The target is an AsnC family transcriptional regulator from Paracoccaceae. Its binding site spans helices, a strand and loops, mixing charged side chains with exposed aromatic rings.

Target sequence: MICVFVQFRCTPGQTYQVADAIYDREVVSELFSTSGEYDLIAKIYIPDGEDVGHYLSGRLFDIPGIVRTLTTMTFKAF

Starting antibody Fv: VH: QVQLVQSGAEVKKPGASVKVSCKASGYTFSKYPLHWVRQAPGQGLEWMGYIFALRNKIKYNEKFKGKATMTSDTSASTAYMELSSLRSDDTAVYYCARFAHYGVSTEGYWGQGTTVTVSS VL: DIVMTQSPSTLSASVGDRVTITCKASQSISDGLAWYQQKPGKAPKLLISDATRLQSGVPSRFSGSGSGTEFTLTISSLQPDDFATYFCQQTYSSPATFGQGTKLEIK

This is the structural model for those sequences.
């Protein structure tokens, strides 16, 4: 299993609606609102052997109101 | 180790109400949505909604708005569902469940079910 | 809502048979599909999550395949304990929706 963090920039005024939709996909471990360039950050565990980009696109990125994303791969937990 | 234990069977008359409980153990209750699913005699499974205590969020299947009221007591790790103005077609087994998703909840868990019988 | 269409509705088979049950989604659900076994008077038992991931304690004769809109549950060699009703559930997005069920009966 691989852990990734995905940041979401949302259409202005739609952050909570997008967060609700993300949660309803039931693939996020944790989801927080954030300040700065992005509005949300999610912690997501992905099955070993999956294409990370294809998995995220298939499970999350079709949600209306997502303007852009940034996926951060992780390697070692401390 | 994870368990969902539901309250016992209920027999009610039309017009009454009933409150079904679901006590969770073996995990942090508030961190996962707890779903309610019903099954009428001889029928399939029908999603009623969820309660997600951490988010302070409840979502209802539109069909059950006004019929079902979902609440929880996080300190007791217990979810509740109250059915009001009971009718004979509310007769069903009512399940609480936590659904499985790879990496989030590797196992799925279902309560044993609570039979609610509504008869004149 | 995402409509799950399950087929066949009833399947008659004998011990030792290979059986397949199909579930189709009205839209892509990625790998977000679960298979359940249910015996009369019992809660559904999760067999397979995420289309292909066998649950612990479930015999290896059960397998799941598919992604997107079409999914299959296969029992490679039917045992007496396997006569039950089987449901698929999309786990892609709430509201959760279920197939109508397949009753697997002894021939």
């Amino acid at each position: 299993m691989i852990c990734v963090f995905v940041q979401f920039r949302c259409t202005p005024g739609q952050t909570y609606q997008v967060a609700d939709a993300i949660y309803d996909r039931e693939v996020v471990s944790e989801l927080f609102s954030t300040s700065g360039e992005y509005d949300l950050i999610a912690k997501i565990y992905i099955p070993d052997g999956e294409d990370v980009g294809h998995y995220l696109s298939g499970r999350l990125f079709d949600i209306p109101g997502i303007v852009r994303t940034l996926t951060t791969m992780t390697f070692k937990a401390f | 180790q994870v368990q969902l234990v539901q309250s016992g069977a209920e027999v009610k008359k039309p017009g009454a109400s009933v409150k079904v409980s679901c006590k969770a153990s073996g995990y942090t209750f508030s961190k996962y949505p707890l779903h309610w699913v019903r099954q009428a005699p001889g029928q399939g499974l029908e999603w009623m909604g969820y309660i997600f205590a951490l988010r302070n969020k409840i979502k209802y299947n539109e069909k059950f708005k006004g019929k079902a009221t979902m609440t929880s007591d996080t300190s007791a790790s217990t979810a509740y569902m109250e059915l009001s103005s009971l009718r004979s077609d509310d007769t069903a087994v009512y399940y609480c469940a936590r659904f499985a998703h790879y990496g989030v909840s590797t196992e799925g868990y279902w309560g044993q079910g609570t039979t609610v019988t509504v008869s004149s | 809502d995402i409509v799950m269409t399950q087929s066949p509705s009833t399947l008659s088979a004998s011990v030792g048979d290979r059986v397949t049950i199909t579930c189709k989604a009205s839209q892509s659900i990625s790998d977000g599909l679960a298979w359940y076994q249910q015996k009369p008077g019992k809660a559904p038992k999760l067999l397979i999550s995420d289309a292909t991931r066998l649950q612990s304690g479930v015999p290896s004769r059960f397998s799941g395949s598919g992604s997107g809109t079409e999914f299959t549950l296969t029992i490679s060699s039917l045992q007496p304990d396997d006569f039950a009703t089987y449901f698929c559930q999309q786990t892609y997005s709430s509201p959760a929706t279920f197939g109508q069920g397949t009753k697997l009966e002894i021939k």

All structures and effects on binding described here are predicted by a model, not measured in a laboratory. Numbering is sequential along each chain. Binder residues are labeled VH or VL, and unlabeled residues belong to the target. Each candidate is compared with the reference, the best design so far.

The first candidate is VH K59->R / VL G32->S / VL S94->H. Initially, VH K59 forms a salt bridge with D24, VL G32 grazes R59, and VL S94 hydrogen-bonds to E26 and the D24 backbone. The candidate ranks lower. Arginine keeps the salt bridge, but histidine loses the E26 bond, which may contribute.

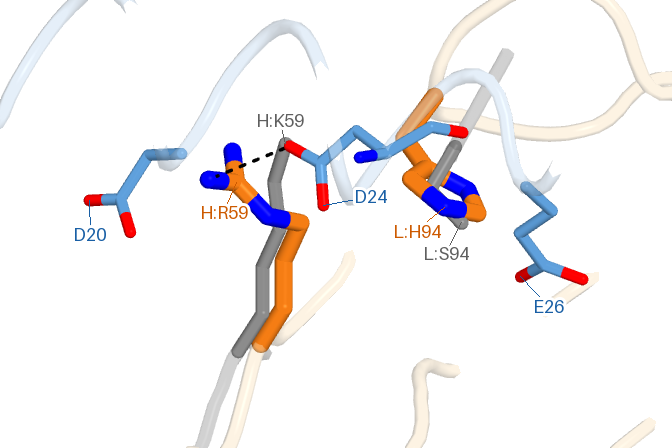
VL S94->H / VH K59->R near target D20, D24 and E26, with old side chains gray, new ones orange and target residues blue. In every panel, a dashed line is a polar contact in that particular model; the text counts only contacts that most of the models share.

VH P33->Y replaces a proline that only brushes E26. The mutation is computed to be favorable and enters the reference. Tyrosine packs against Y23 and E26 and hydrogen-bonds to the Y23 backbone. Filling this space apparently outweighs a lost salt bridge between VH R55 and D20.

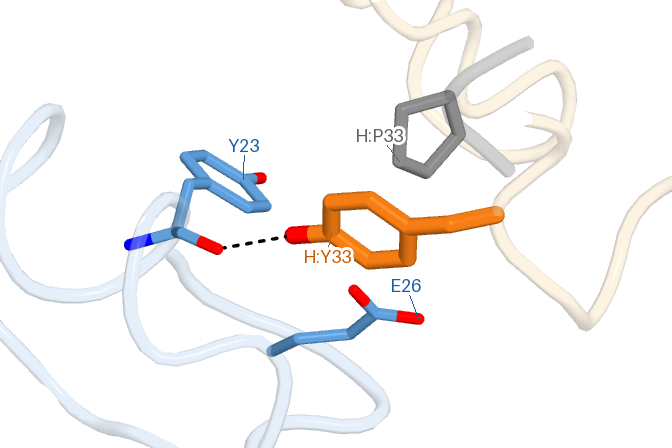
VH P33->Y beside target Y23 and E26.

Next comes VH Y33->K / VH Y102->Q / VL S94->A. Besides the new tyrosine, it replaces a ring lying against P47, Y55 and R59, and the serine at D24. It ranks far lower, with no reliable binding arrangement. Losing two aromatic contacts is a plausible cause.

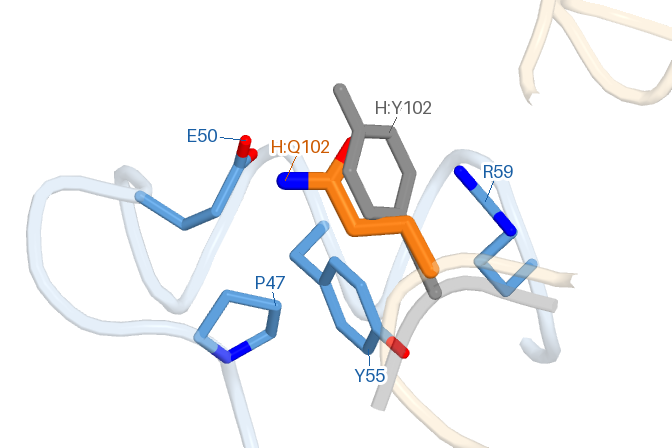
VH Y102->Q laid onto the reference pose, with target P47, E50, Y55 and R59.

VH Y50->D changes a tyrosine that hydrogen-bonds to D24. This is computed to be strongly unfavorable, and the antibody cannot be placed with confidence. Aspartate is probably too short to keep the bond, and its charge may repel D24.

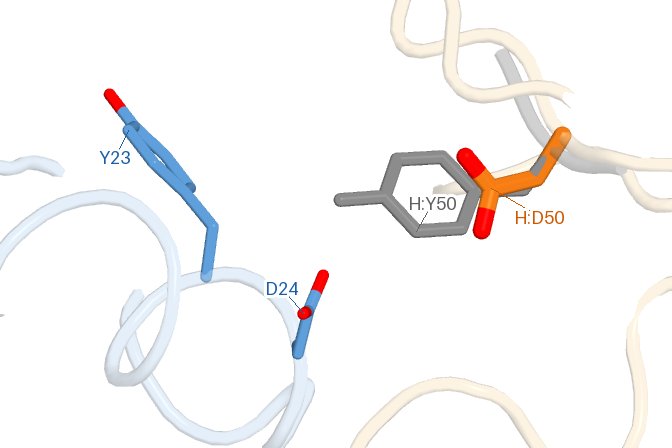
VH Y50->D laid onto the reference pose, with target Y23 and D24.

VH Y33->P / VL Y92->K / VL S94->A alters the ring on Y23, a tyrosine bonded to R25 and D62, and the serine at D24. The combination ranks lower. Alanine preserves the backbone bond to D24, while lysine pairs with D62 but sits near the positive R25. That repulsion and the lost Y23 contacts could both matter.

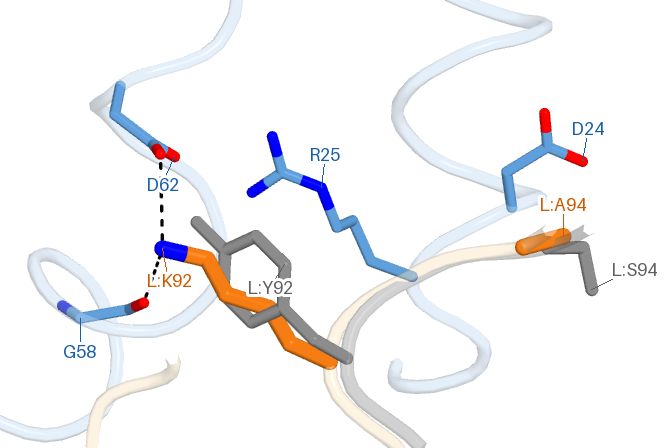
VL Y92->K / VL S94->A among target D24, R25, G58 and D62.

VL Y92->E changes only the partner of R25 and D62. The candidate ranks much lower and has no dependable pose. Glutamate could attract R25 but repel D62, so a neutral hydrogen-bonding ring seems to suit this mixed pair better than either charge.

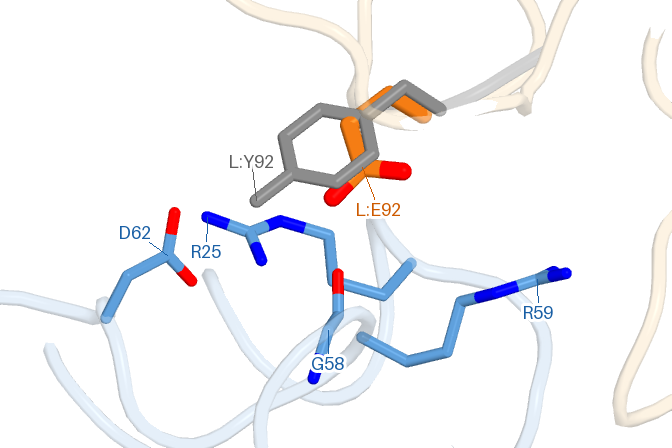
VL Y92->E laid onto the reference pose, with target R25, G58, R59 and D62.

In VH F52->G / VH R55->Y / VL S30->L, both original VH residues rest on Y23, the arginine also meets F32, and the serine grazes G58. The result is computed to be unfavorable. Tyrosine bonds to the L31 and F32 backbone and leucine packs against G58, but these gains may not repay the ring contact that glycine gives up.

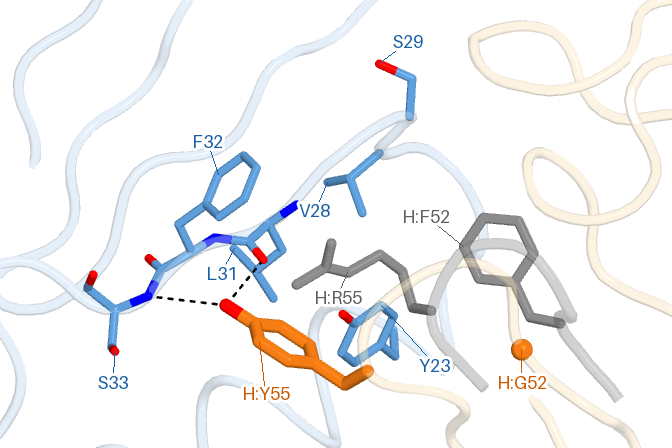
VH R55->Y / VH F52->G with target Y23, S29, L31 and F32.

VH H101->S / VH V104->P / VL S93->T replaces a histidine bonded to E26, a valine skimming E26 through V28, and a serine brushing D24 and R25. It ranks higher, and all three mutations carry forward. The new residues touch the target only lightly, so contacts do not explain the gain. Proline might stiffen CDR-H3.

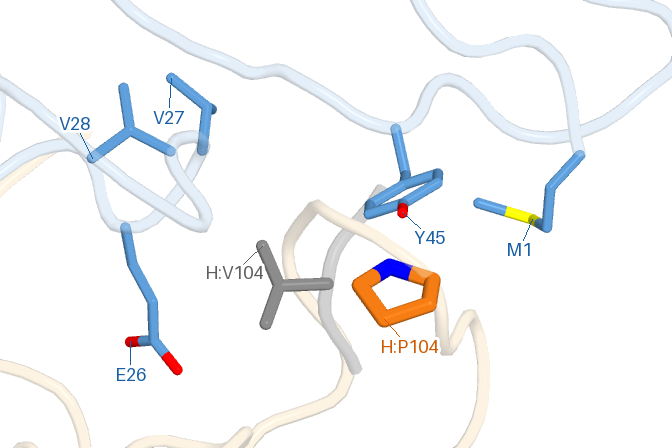
VH V104->P with target M1, E26, V27, V28 and Y45.

The next candidate is VH S101->N / VH Y102->D / VH T106->W. In the reference, the serine grazes E26, the tyrosine lies against Y55 and R59, and the threonine meets P47. The set is computed to be highly unfavorable. Although tryptophan covers P47, E50, Y55 and R59, the other two hardly engage. Aspartate near the acidic E26 may be costly.

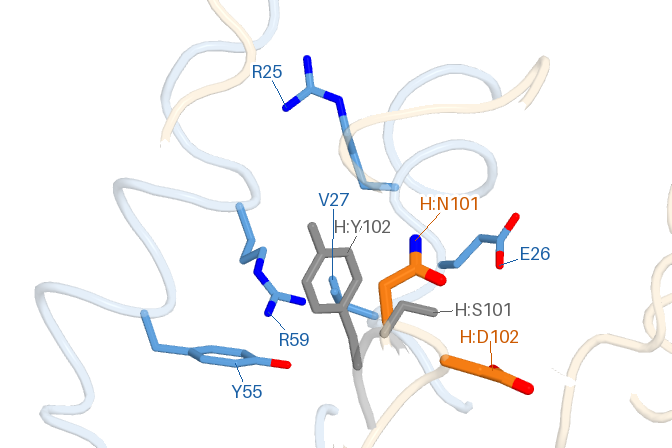
VH Y102->D / VH S101->N with target R25, E26, V27, Y55 and R59.

VH R55->I / VH Y102->N exchanges an arginine contacting Y23, L31 and F32, and the ring on Y55 and R59. This pair ranks lower. Isoleucine retains only Y23, and asparagine bonds to E26. VH Y33, VH H35 and VH Y50 all lose hydrogen bonds, suggesting a wider disturbance.

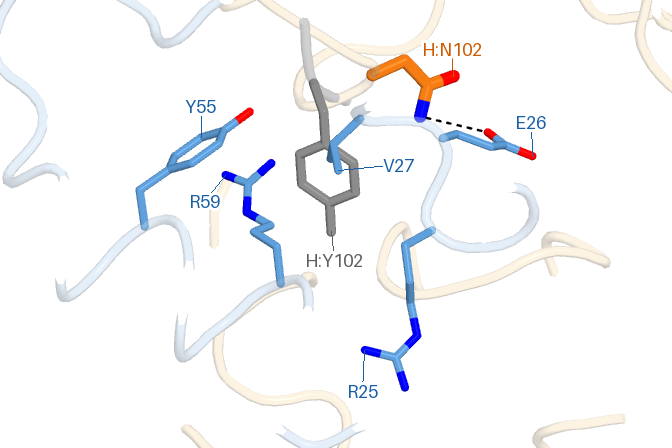
VH Y102->N with target R25, E26, V27, Y55 and R59.

VH Y33->R substitutes the tyrosine that packs against Y23 and E26 and bonds to the Y23 backbone. It ranks far lower. Arginine touches both residues but makes neither that bond nor a salt bridge to E26. Despite the nearby acid, the position appears to prefer a neutral ring to a flexible cation.

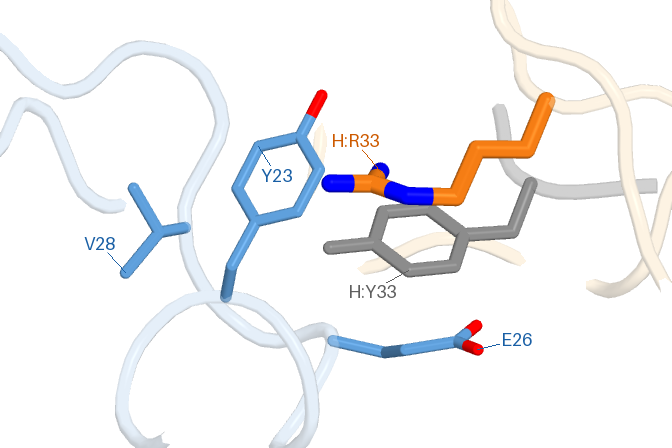
VH Y33->R beside target Y23, E26 and V28.

VH Y102->M / VH G103->Y / VL S94->R replaces the ring on Y55 and R59, a glycine whose backbone bonds to Y55, and the serine at D24. The change is computed to be very unfavorable, leaving the pose uncertain. Two bulky replacements for small residues may crowd the interface, though no mutation is isolated.

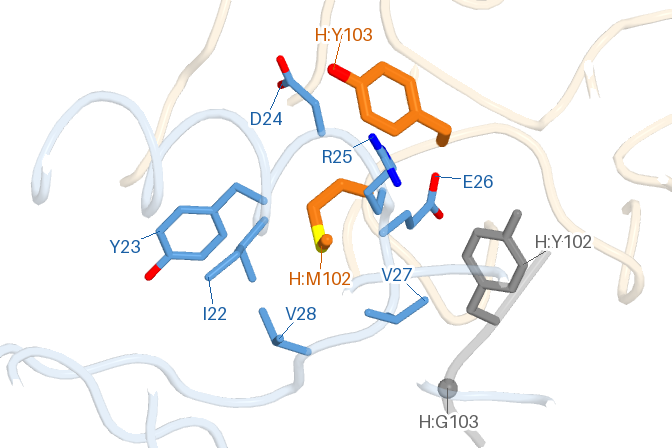
VH Y102->M / VH G103->Y laid onto the reference pose, with target I22 through V28.

VL S30->G removes a side chain that now rests against G58. The candidate ranks about the same, and the reference stands. Glycine makes no lasting contact, implying that this one contributes little.

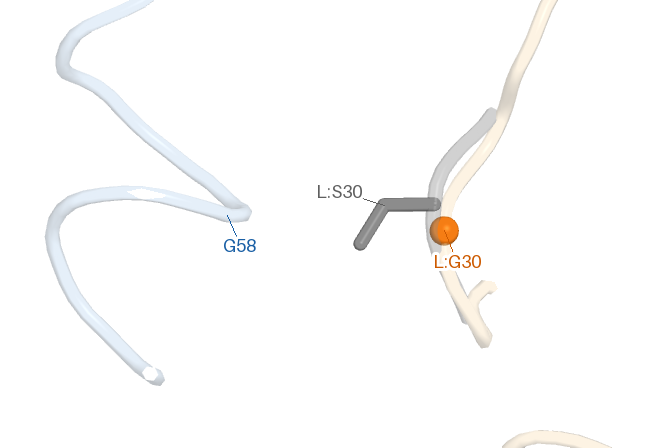
VL S30->G beside target G58.

VH F52->V / VH Y102->F alters two rings, one on Y23 and S29, the other on Y55 and R59. Together they are computed to be unfavorable. Valine loses steady contact and phenylalanine shifts to E26, so either the first ring or the second ring's hydroxyl may be important.

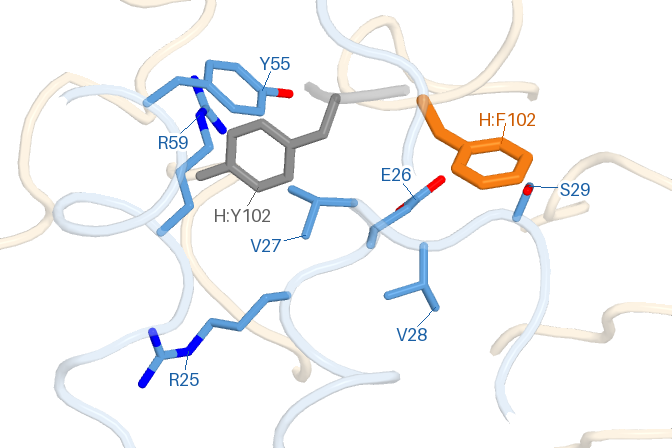
VH Y102->F with target R25 through S29, Y55 and R59.

VH F52->Y / VH L54->K changes the ring on Y23 and S29 and a leucine that scarcely reaches S29 and E30. The candidate ranks higher and becomes the reference. Tyrosine keeps the packing and adds a bond to the S29 backbone, while lysine bonds to S29 and forms a salt bridge with E30. Both plausibly help by matching polar groups along this strand.

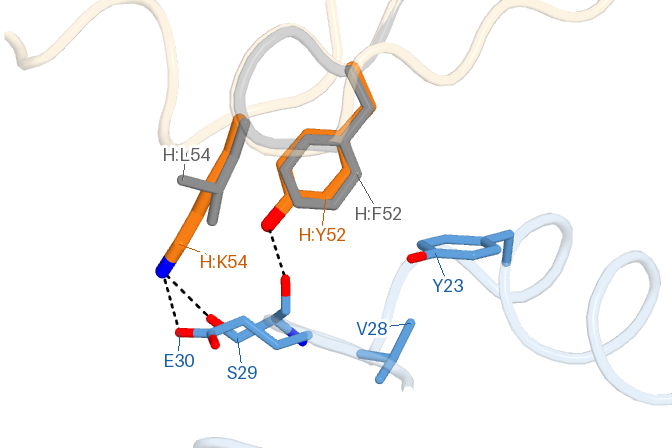
VH F52->Y / VH L54->K with target Y23, V28, S29 and E30.

This design is the best overall, carrying VH P33->Y / VH F52->Y / VH L54->K / VH H101->S / VH V104->P / VL S93->T. It ranks far higher than the start, with a confidently predicted interface.

Final design: VH: QVQLVQSGAEVKKPGASVKVSCKASGYTFSKYYLHWVRQAPGQGLEWMGYIYAKRNKIKYNEKFKGKATMTSDTSASTAYMELSSLRSDDTAVYYCARFASYGPSTEGYWGQGTTVTVSS VL: DIVMTQSPSTLSASVGDRVTITCKASQSISDGLAWYQQKPGKAPKLLISDATRLQSGVPSRFSGSGSGTEFTLTISSLQPDDFATYFCQQTYTSPATFGQGTKLEIK

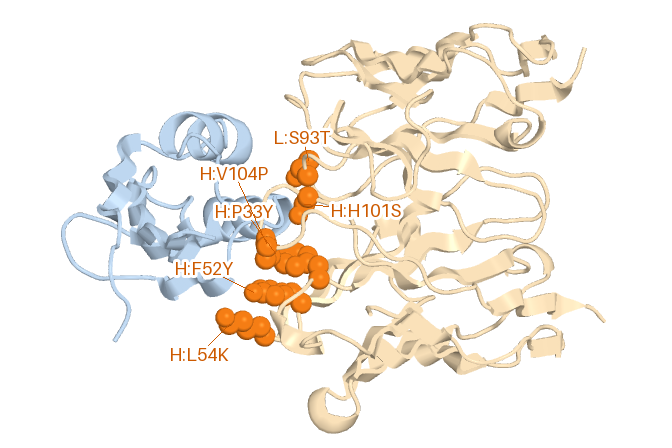
The final complex, with the target pale blue, the binder pale orange and side chains that differ from the start as orange spheres.

The predictions favor a binder built around tyrosines: VH Y33 and VH Y52 against Y23, VH Y50 bonded to D24, VH Y102 on Y55 and R59, and VL Y92 linking R25 and D62. Positive CDR-H2 side chains complement the target's acids, with VH K54 at E30, VH K57 at D20 and VH K59 at D24. VH R55 lies along the strand, VH H35 bonds to E26, and the small VL S94 pairs its backbone with that of D24.

The predictions disfavor charges at VH 33, VH 50 and VL 92. Less certainly, because those mutations come in combinations, they also argue against removing the ring at VH 52, replacing VH Y102, or adding bulk at VH 103 and VL 94.